Interviewer: The target is a histidine kinase from Eggerthellaceae, possibly just one domain.

Target sequence: MTLETLYAHMDADYSESLRRIGGDERIVKYLRIMRRDPSFDALREAVESQDYRTAFRAAHTIKGASLNLGLTKLVDCSSKLTEALRPQEPNEAVAPLFKETERVYQEAITCIDALLDDTEER

Starting minibinder: MPTPESFAREIVRIFRRLGRDPEAVQRAIEELYERFRREVPEESRAELDEIYSRAQWLLLILFADQ

In silico complex, binder last:
């Protein structure tokens, strides 16, 4: 998996992100940080326990990472999830939006794992 | 004046003042965000929300280096 292929899988513009971030090495650094970030696990737990304030913050962290990395598919779903969580009360839209965000997030993680396995080739 | 620009400046001040305490930074940003979102014009809310999201990621990056 290359960075260019990762961005293609995520329907994202690699060239735009490369120009803005300034280099492949820095993109990989941010992907490693996102990969280790407990925010998605925190989001899942908060949604399950109906802790909408914590879920809101966690969803915004995921959105922030996505904005920084230019992962537009993840920006779109996490943005919708943040708006569903904003009222801090039960909202039937949260569950399907969380599921969509989870699917896209896992797609990104799968690509990142494939990328890092290649860069760690011996 | 509550604007997206002044929100970003206040966030930088929060990081500088409280930057060794991630819980304090998070709390201060949350309180600031809630106030600013009520006070900015509706057309500025999308920009404000984006700054808030980027601040949450910045918080993670800075404390990941510790």
């Amino acid at each position: 998996m290359t960075l260019e292929t990762l961005y293609a899988h995520m329907d994202a513009d690699y060239s735009e992100s490369l120009r803005r971030i300034g280099g492949d090495e820095r993109i990989v650094k941010y992907l490693r940080i996102m990969r280790r970030d407990p925010s998605f696990d925190a989001l899942r737990e908060a949604v399950e326990s109906q802790d909408y304030r914590t879920a809101f913050r966690a969803a915004h962290t995921i959105k922030g990472a996505s904005l920084n990395l230019g992962l537009t598919k993840l920006v779109d779903c996490s943005s919708k999830l943040t708006e569903a969580l904003r009222p801090q009360e039960p909202n039937e839209a949260v569950a399907p939006l969380f599921k969509e965000t989870e699917r896209v997030y896992q797609e990104a993680i799968t690509c990142i794992d494939a990328l890092l396995d290649d860069t760690e080739e011996r | 004046m509550p604007t997206p620009e002044s929100f970003a400046r206040e966030i930088v001040r929060i990081f500088r003042r409280l930057g060794r305490d991630p819980e304090a930074v998070q709390r201060a940003i949350e309180e600031l965000y809630e106030r600013f979102r009520r006070e900015v014009p509706e057309e500025s809310r999308a920009e404000l929300d984006e700054i808030y999201s980027r601040a949450q990621w910045l918080l993670l990056i800075l404390f990941a280096d510790q």

Designer: Every structure and outcome here is computed, not measured.

Interviewer: Suppose someone changes binder Glu30 to Asp and Tyr52 to Lys. Glu30, on helix 2, forms a salt bridge with target Arg57, and Tyr52, on helix 3, rests against target His60. Is that an upgrade?

Designer: No, a large predicted downgrade, with no reliable placement on the target. Aspartate may be too short for the bridge, and lysine may be repelled by nearby arginines, but their effects can't be separated.

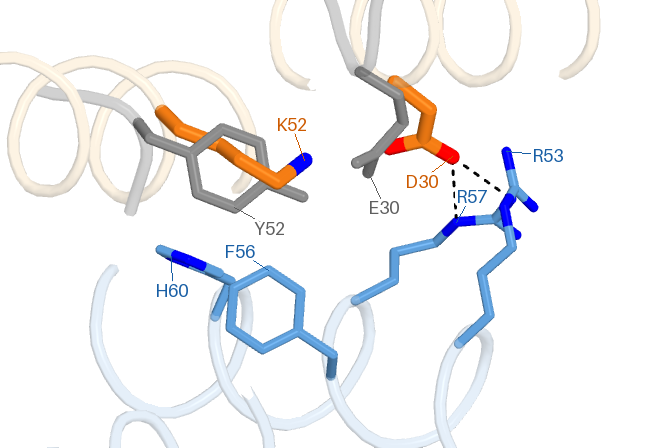
Glu30 to Asp and Tyr52 to Lys, old side chains gray and new orange, with target Arg57 and His60 in blue. Here and below, any dashes link polar atoms that lie close in one sampled model; only those that persist from model to model count as bonds in the text.

Interviewer: Binder Arg54, on helix 3, touches target Leu67. What is the net effect of Arg54 to Trp?

Designer: A large net loss in predicted binding. The binder's position becomes uncertain, perhaps because the rigid rings can't fit where flexible arginine does.

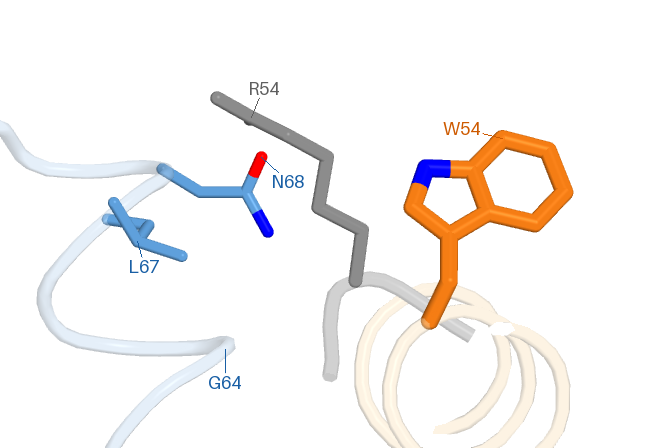
Arg54 to Trp, with target Leu67 and Asn68.

Interviewer: On helix 2, binder Tyr33 meets target Phe56 and hydrogen-bonds to Arg86. Is Tyr33 to Thr predicted to bind more strongly?

Designer: No, it appears weaker. Threonine keeps no lasting contact, probably for lack of reach, although binder Asp49 and Trp57 pick up target His60 and Tyr30, respectively.

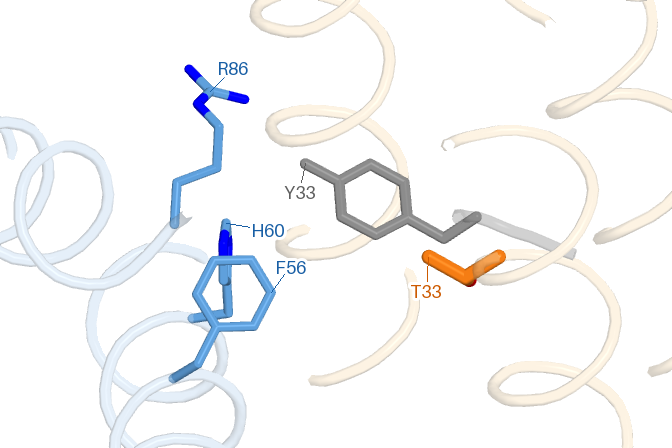
Tyr33 to Thr, with target Phe56 and Arg86.

Interviewer: What happens with Ile61 to Val and Phe63 to Lys on binder helix 3? Ile61 touches target Tyr30 and Ile33, while Phe63 has no regular partner.

Designer: Predicted binding improves, and this design becomes the reference for further edits. Valine keeps only Ile33, and lysine stays off the target. A smaller side chain may fit more easily at 61, or lysine may suit an exposed site, but neither edit can take the credit alone.

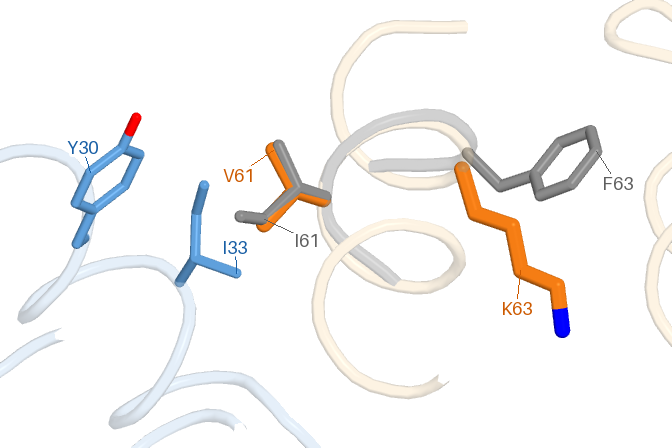
Ile61 to Val and Phe63 to Lys, with target Tyr30 and Ile33.

Interviewer: Is the binder worse than the reference after Ile11 to Val and Gln26 to Glu? Ile11, on helix 1, is off the interface, and Gln26, on helix 2, lies against target Arg57.

Designer: Yes, it is predicted to bind worse. Val11 stays clear of the target, and Glu26 only grazes Arg57 despite their opposite charges. The cost could lie there or in the binder's own packing.

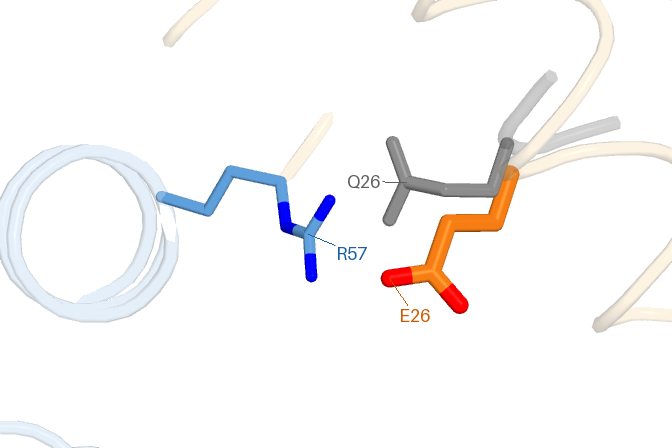
Gln26 to Glu, with target Arg57.

Interviewer: Suppose the binder takes Tyr52 to Ser and Arg54 to Tyr. Tyr52 contacts target His60, while Arg54 touches target Leu67 near the similarly charged Arg20. An upgrade?

Designer: No, a steep predicted downgrade, with no dependable bound arrangement. Losing the ring at 52 could hurt, as could adding one at 54, echoing the tryptophan there.

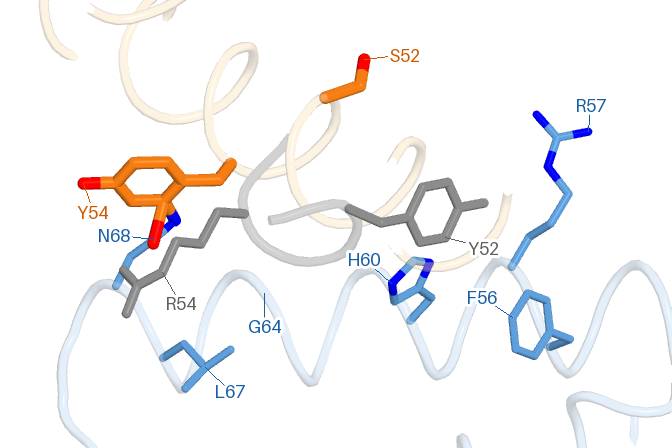
Tyr52 to Ser and Arg54 to Tyr, with target His60 and Leu67.

Interviewer: Binder Leu60, on helix 3, sits against target Asp37. What is the net effect of Leu60 to Thr?

Designer: A net gain in predicted binding, so the edit joins the reference. Threonine still touches Asp37. A small polar side chain plausibly suits that charged loop residue better than greasy leucine, though no new hydrogen bond appears.

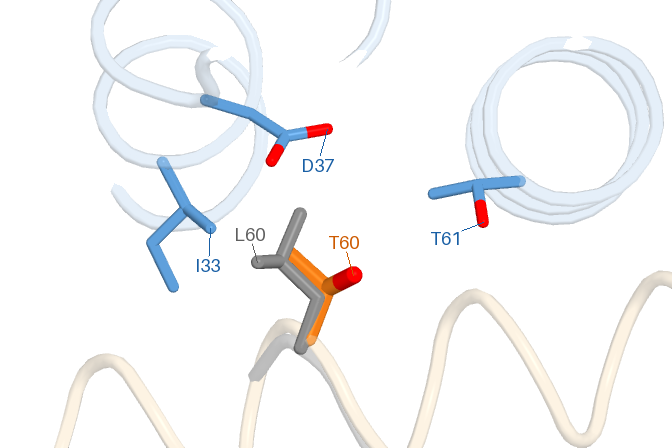
Leu60 to Thr, with target Ile33, Asp37 and Thr61.

Interviewer: Binder Tyr52 now touches target Phe56 and His60, and binder Gln56, one turn along, touches target His60 and Thr61. Is Tyr52 to Gln with Gln56 to Tyr predicted to bind more strongly?

Designer: No, it appears much weaker. Both new residues keep only His60. Binder Glu30 gains a salt bridge to target Arg57, but binder Tyr33 and Arg37 lose their packing against target Phe56 and Arg86, suggesting the whole patch loosens.

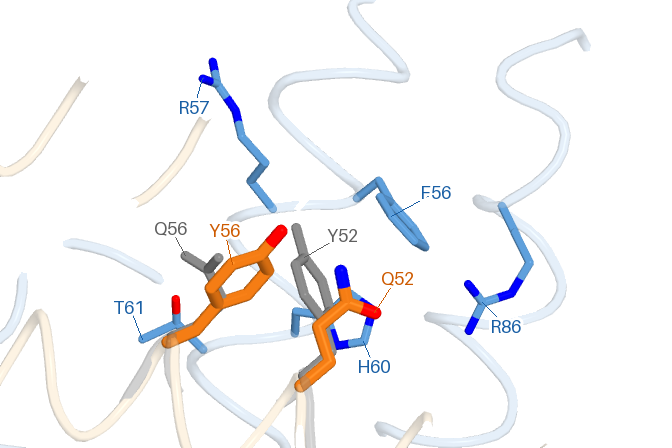
Tyr52 to Gln and Gln56 to Tyr, with target Phe56, His60 and Thr61.

Interviewer: Binder Gln26 leans on target Arg57. What happens with Gln26 to Tyr?

Designer: Predicted binding deteriorates. Tyrosine still meets Arg57, and new salt bridges and a hydrogen bond appear elsewhere, so the contacts don't explain the loss.

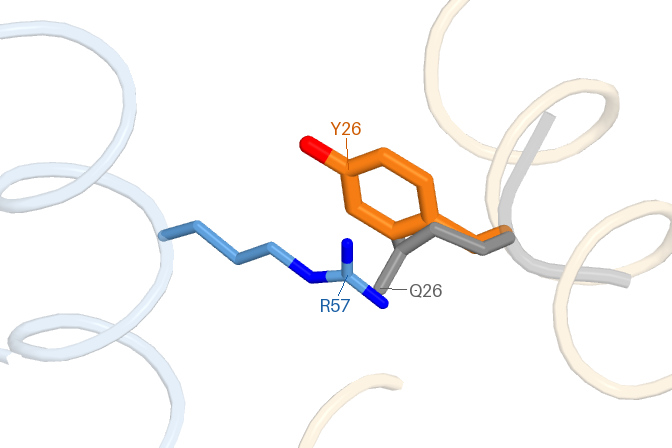
Gln26 to Tyr, with target Arg57.

Interviewer: Binder Val61 touches target Ile33. Is the design worse after Val61 to Arg?

Designer: No, it is predicted to bind about the same, so valine stays. Arginine keeps Ile33 and adds packing and a hydrogen bond with target Tyr30. The cost of immobilizing a long, charged side chain may cancel those gains.

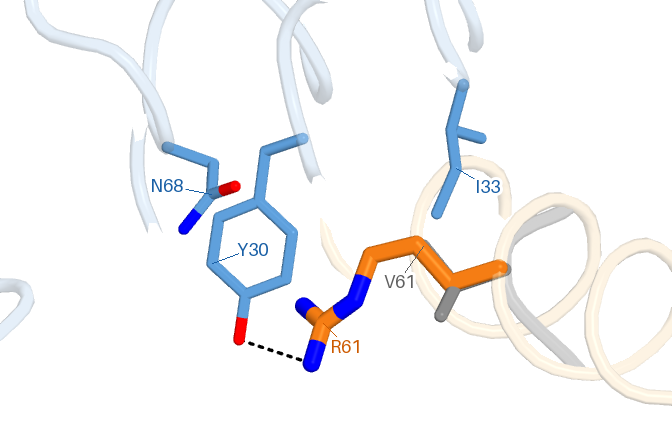
Val61 to Arg, with target Tyr30 and Ile33.

Interviewer: Suppose someone changes binder Tyr33 to Met, replacing the partner of target Phe56 and Arg86. Is that an upgrade?

Designer: No, a predicted downgrade. Methionine merely brushes Arg86. Like threonine, it lacks a ring carrying a far-reaching hydroxyl, which seems to be what this site favors.

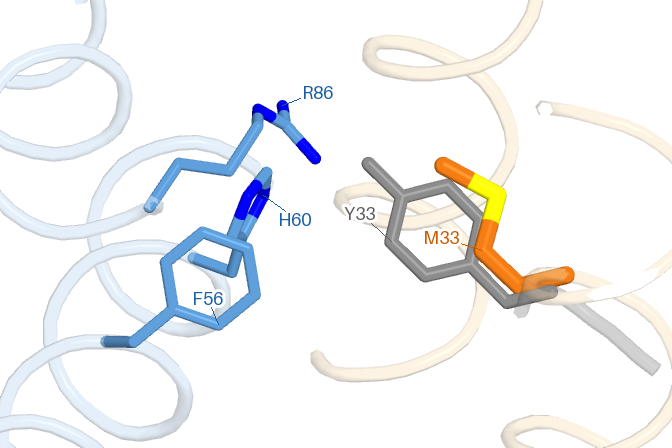
Tyr33 to Met, with target Phe56 and Arg86.

Interviewer: Binder Arg37, on helix 2, lies against target Arg86 despite their shared charge, and binder Tyr52 covers target Phe56 and His60. What is the net effect of Arg37 to Gln with Tyr52 to Asn?

Designer: A net loss in predicted binding. Gln37 hydrogen-bonds to Arg86, and Asn52 to His60, but asparagine misses Phe56. The added polar contacts may not repay the lost packing.

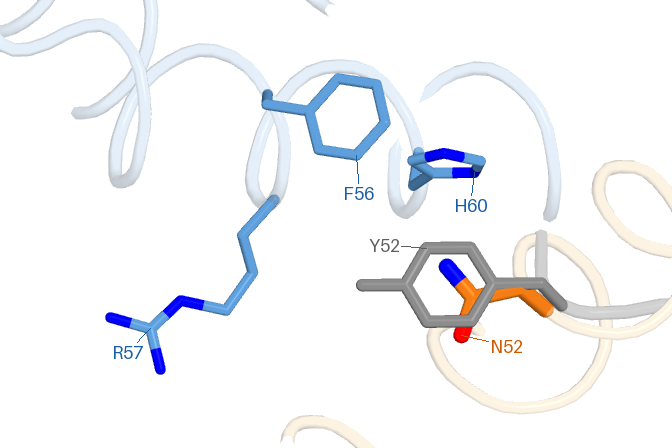
Tyr52 to Asn, with target Phe56 and His60.

Interviewer: Binder Glu34, on helix 2, just skims target Arg53. Is Glu34 to Tyr predicted to bind more strongly?

Designer: No, it appears comparable, and the reference stands. Tyrosine settles against target Arg53 and Phe56 and hydrogen-bonds to Gln88. Binder Tyr52 loses Phe56, however, so one ring may simply replace another.

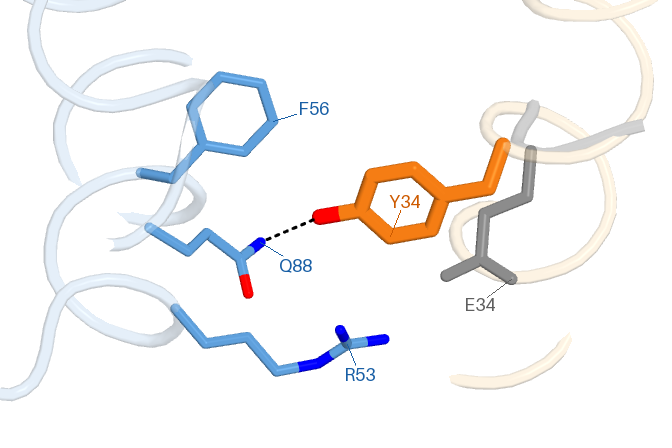
Glu34 to Tyr, with target Arg53, Phe56 and Gln88.

Interviewer: What happens when the binder carries Arg54 to Ser and Gln56 to Lys? The arginine contacts target Leu67, and the glutamine target His60 and Thr61.

Designer: Predicted binding deteriorates sharply. Ser54 trades Leu67 for hydrogen bonding to target Asn68, and Lys56 hardly reaches His60. Packing against target Phe56 and Arg86 also falls away, so the pair may unsettle how the binder sits.

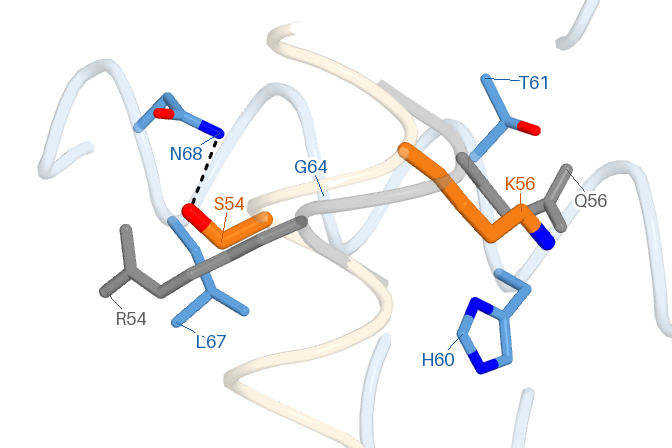
Arg54 to Ser and Gln56 to Lys, with target His60, Thr61, Leu67 and Asn68.

Interviewer: Is the binder worse after Arg37 to Gln and Tyr52 to Val? Again, the arginine touches target Arg86, and the tyrosine target Phe56 and His60.

Designer: Yes, it is predicted to bind far worse. Gln37 hydrogen-bonds to Arg86, and Val52 touches only His60. Only position 52 differs from the asparagine design, so valine's inability to hydrogen-bond with His60 may explain the steeper drop.

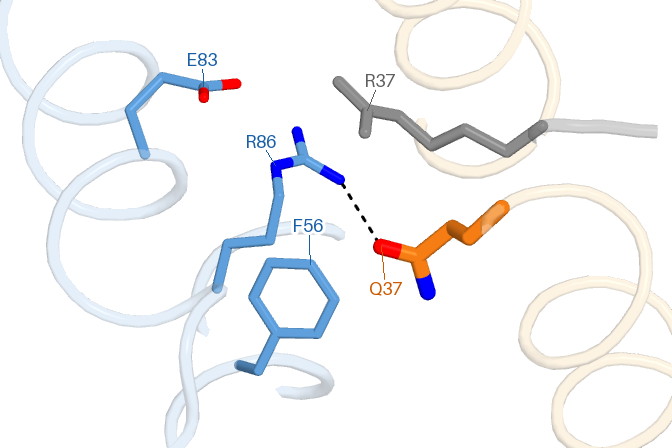
Arg37 to Gln, with target Phe56, Glu83 and Arg86.

Interviewer: Binder Trp57, on helix 3, spans target Ile33, Met34, Gly64, Ala65 and Asn68. Suppose the edit is Trp57 to Leu. An upgrade?

Designer: No, a large predicted downgrade, leaving no trustworthy placement. The target's small glycine and alanine probably leave a hollow that tryptophan fills and leucine cannot.

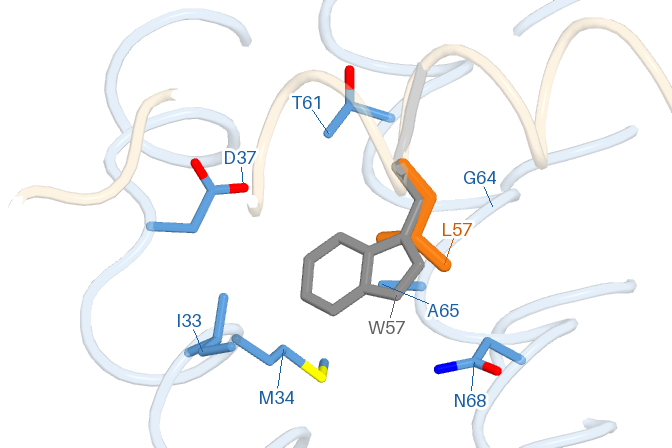
Trp57 to Leu, laid onto the reference's pose, with target Ile33, Met34, Gly64, Ala65 and Asn68.

Interviewer: Which design is best overall?

Designer: The one carrying Leu60 to Thr, Ile61 to Val and Phe63 to Lys. It is predicted to bind far better than the start, with a confidently modelled interface.

Final sequence: MPTPESFAREIVRIFRRLGRDPEAVQRAIEELYERFRREVPEESRAELDEIYSRAQWLLTVLKADQ

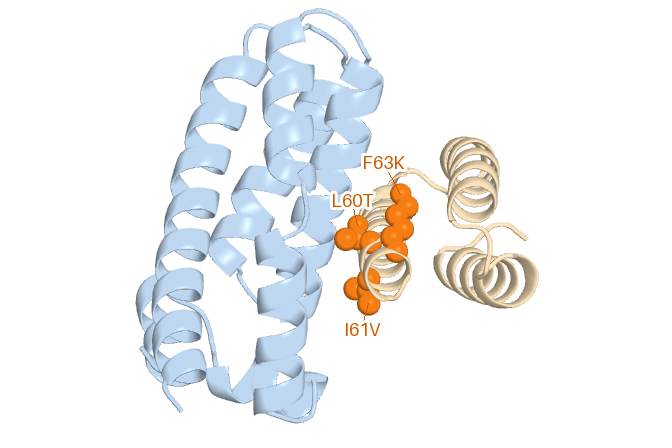
The final complex, target pale blue and binder pale orange, with side chains that differ from the start as orange spheres.

Interviewer: What does this target want from a binder?

Designer: The predictions favor aromatic anchors on the binder: Trp57 over target Gly64 and Ala65, Tyr33 against target Phe56 and Arg86, and probably Tyr52 against target Phe56 and His60. Every design replacing Tyr52 fares worse, though each carries a second edit.

Around those anchors, they favor keeping binder Gln26, Arg54 and, less certainly, Gln56. Binder Asp49 and Ser53 supply polar links to target Arg86 and His60, but no edit tests them. Toward the end of helix 3, they favor small, polar Thr60 beside target Asp37, with Val61 and Lys63 supported only as a pair.

They argue against shrinking the anchors or putting rings at binder positions 26 and 54. Extra hydrogen bonds and relief of like charges are no guarantee either: designs that gain these while giving up packing at the anchors are predicted to bind no better, and usually worse.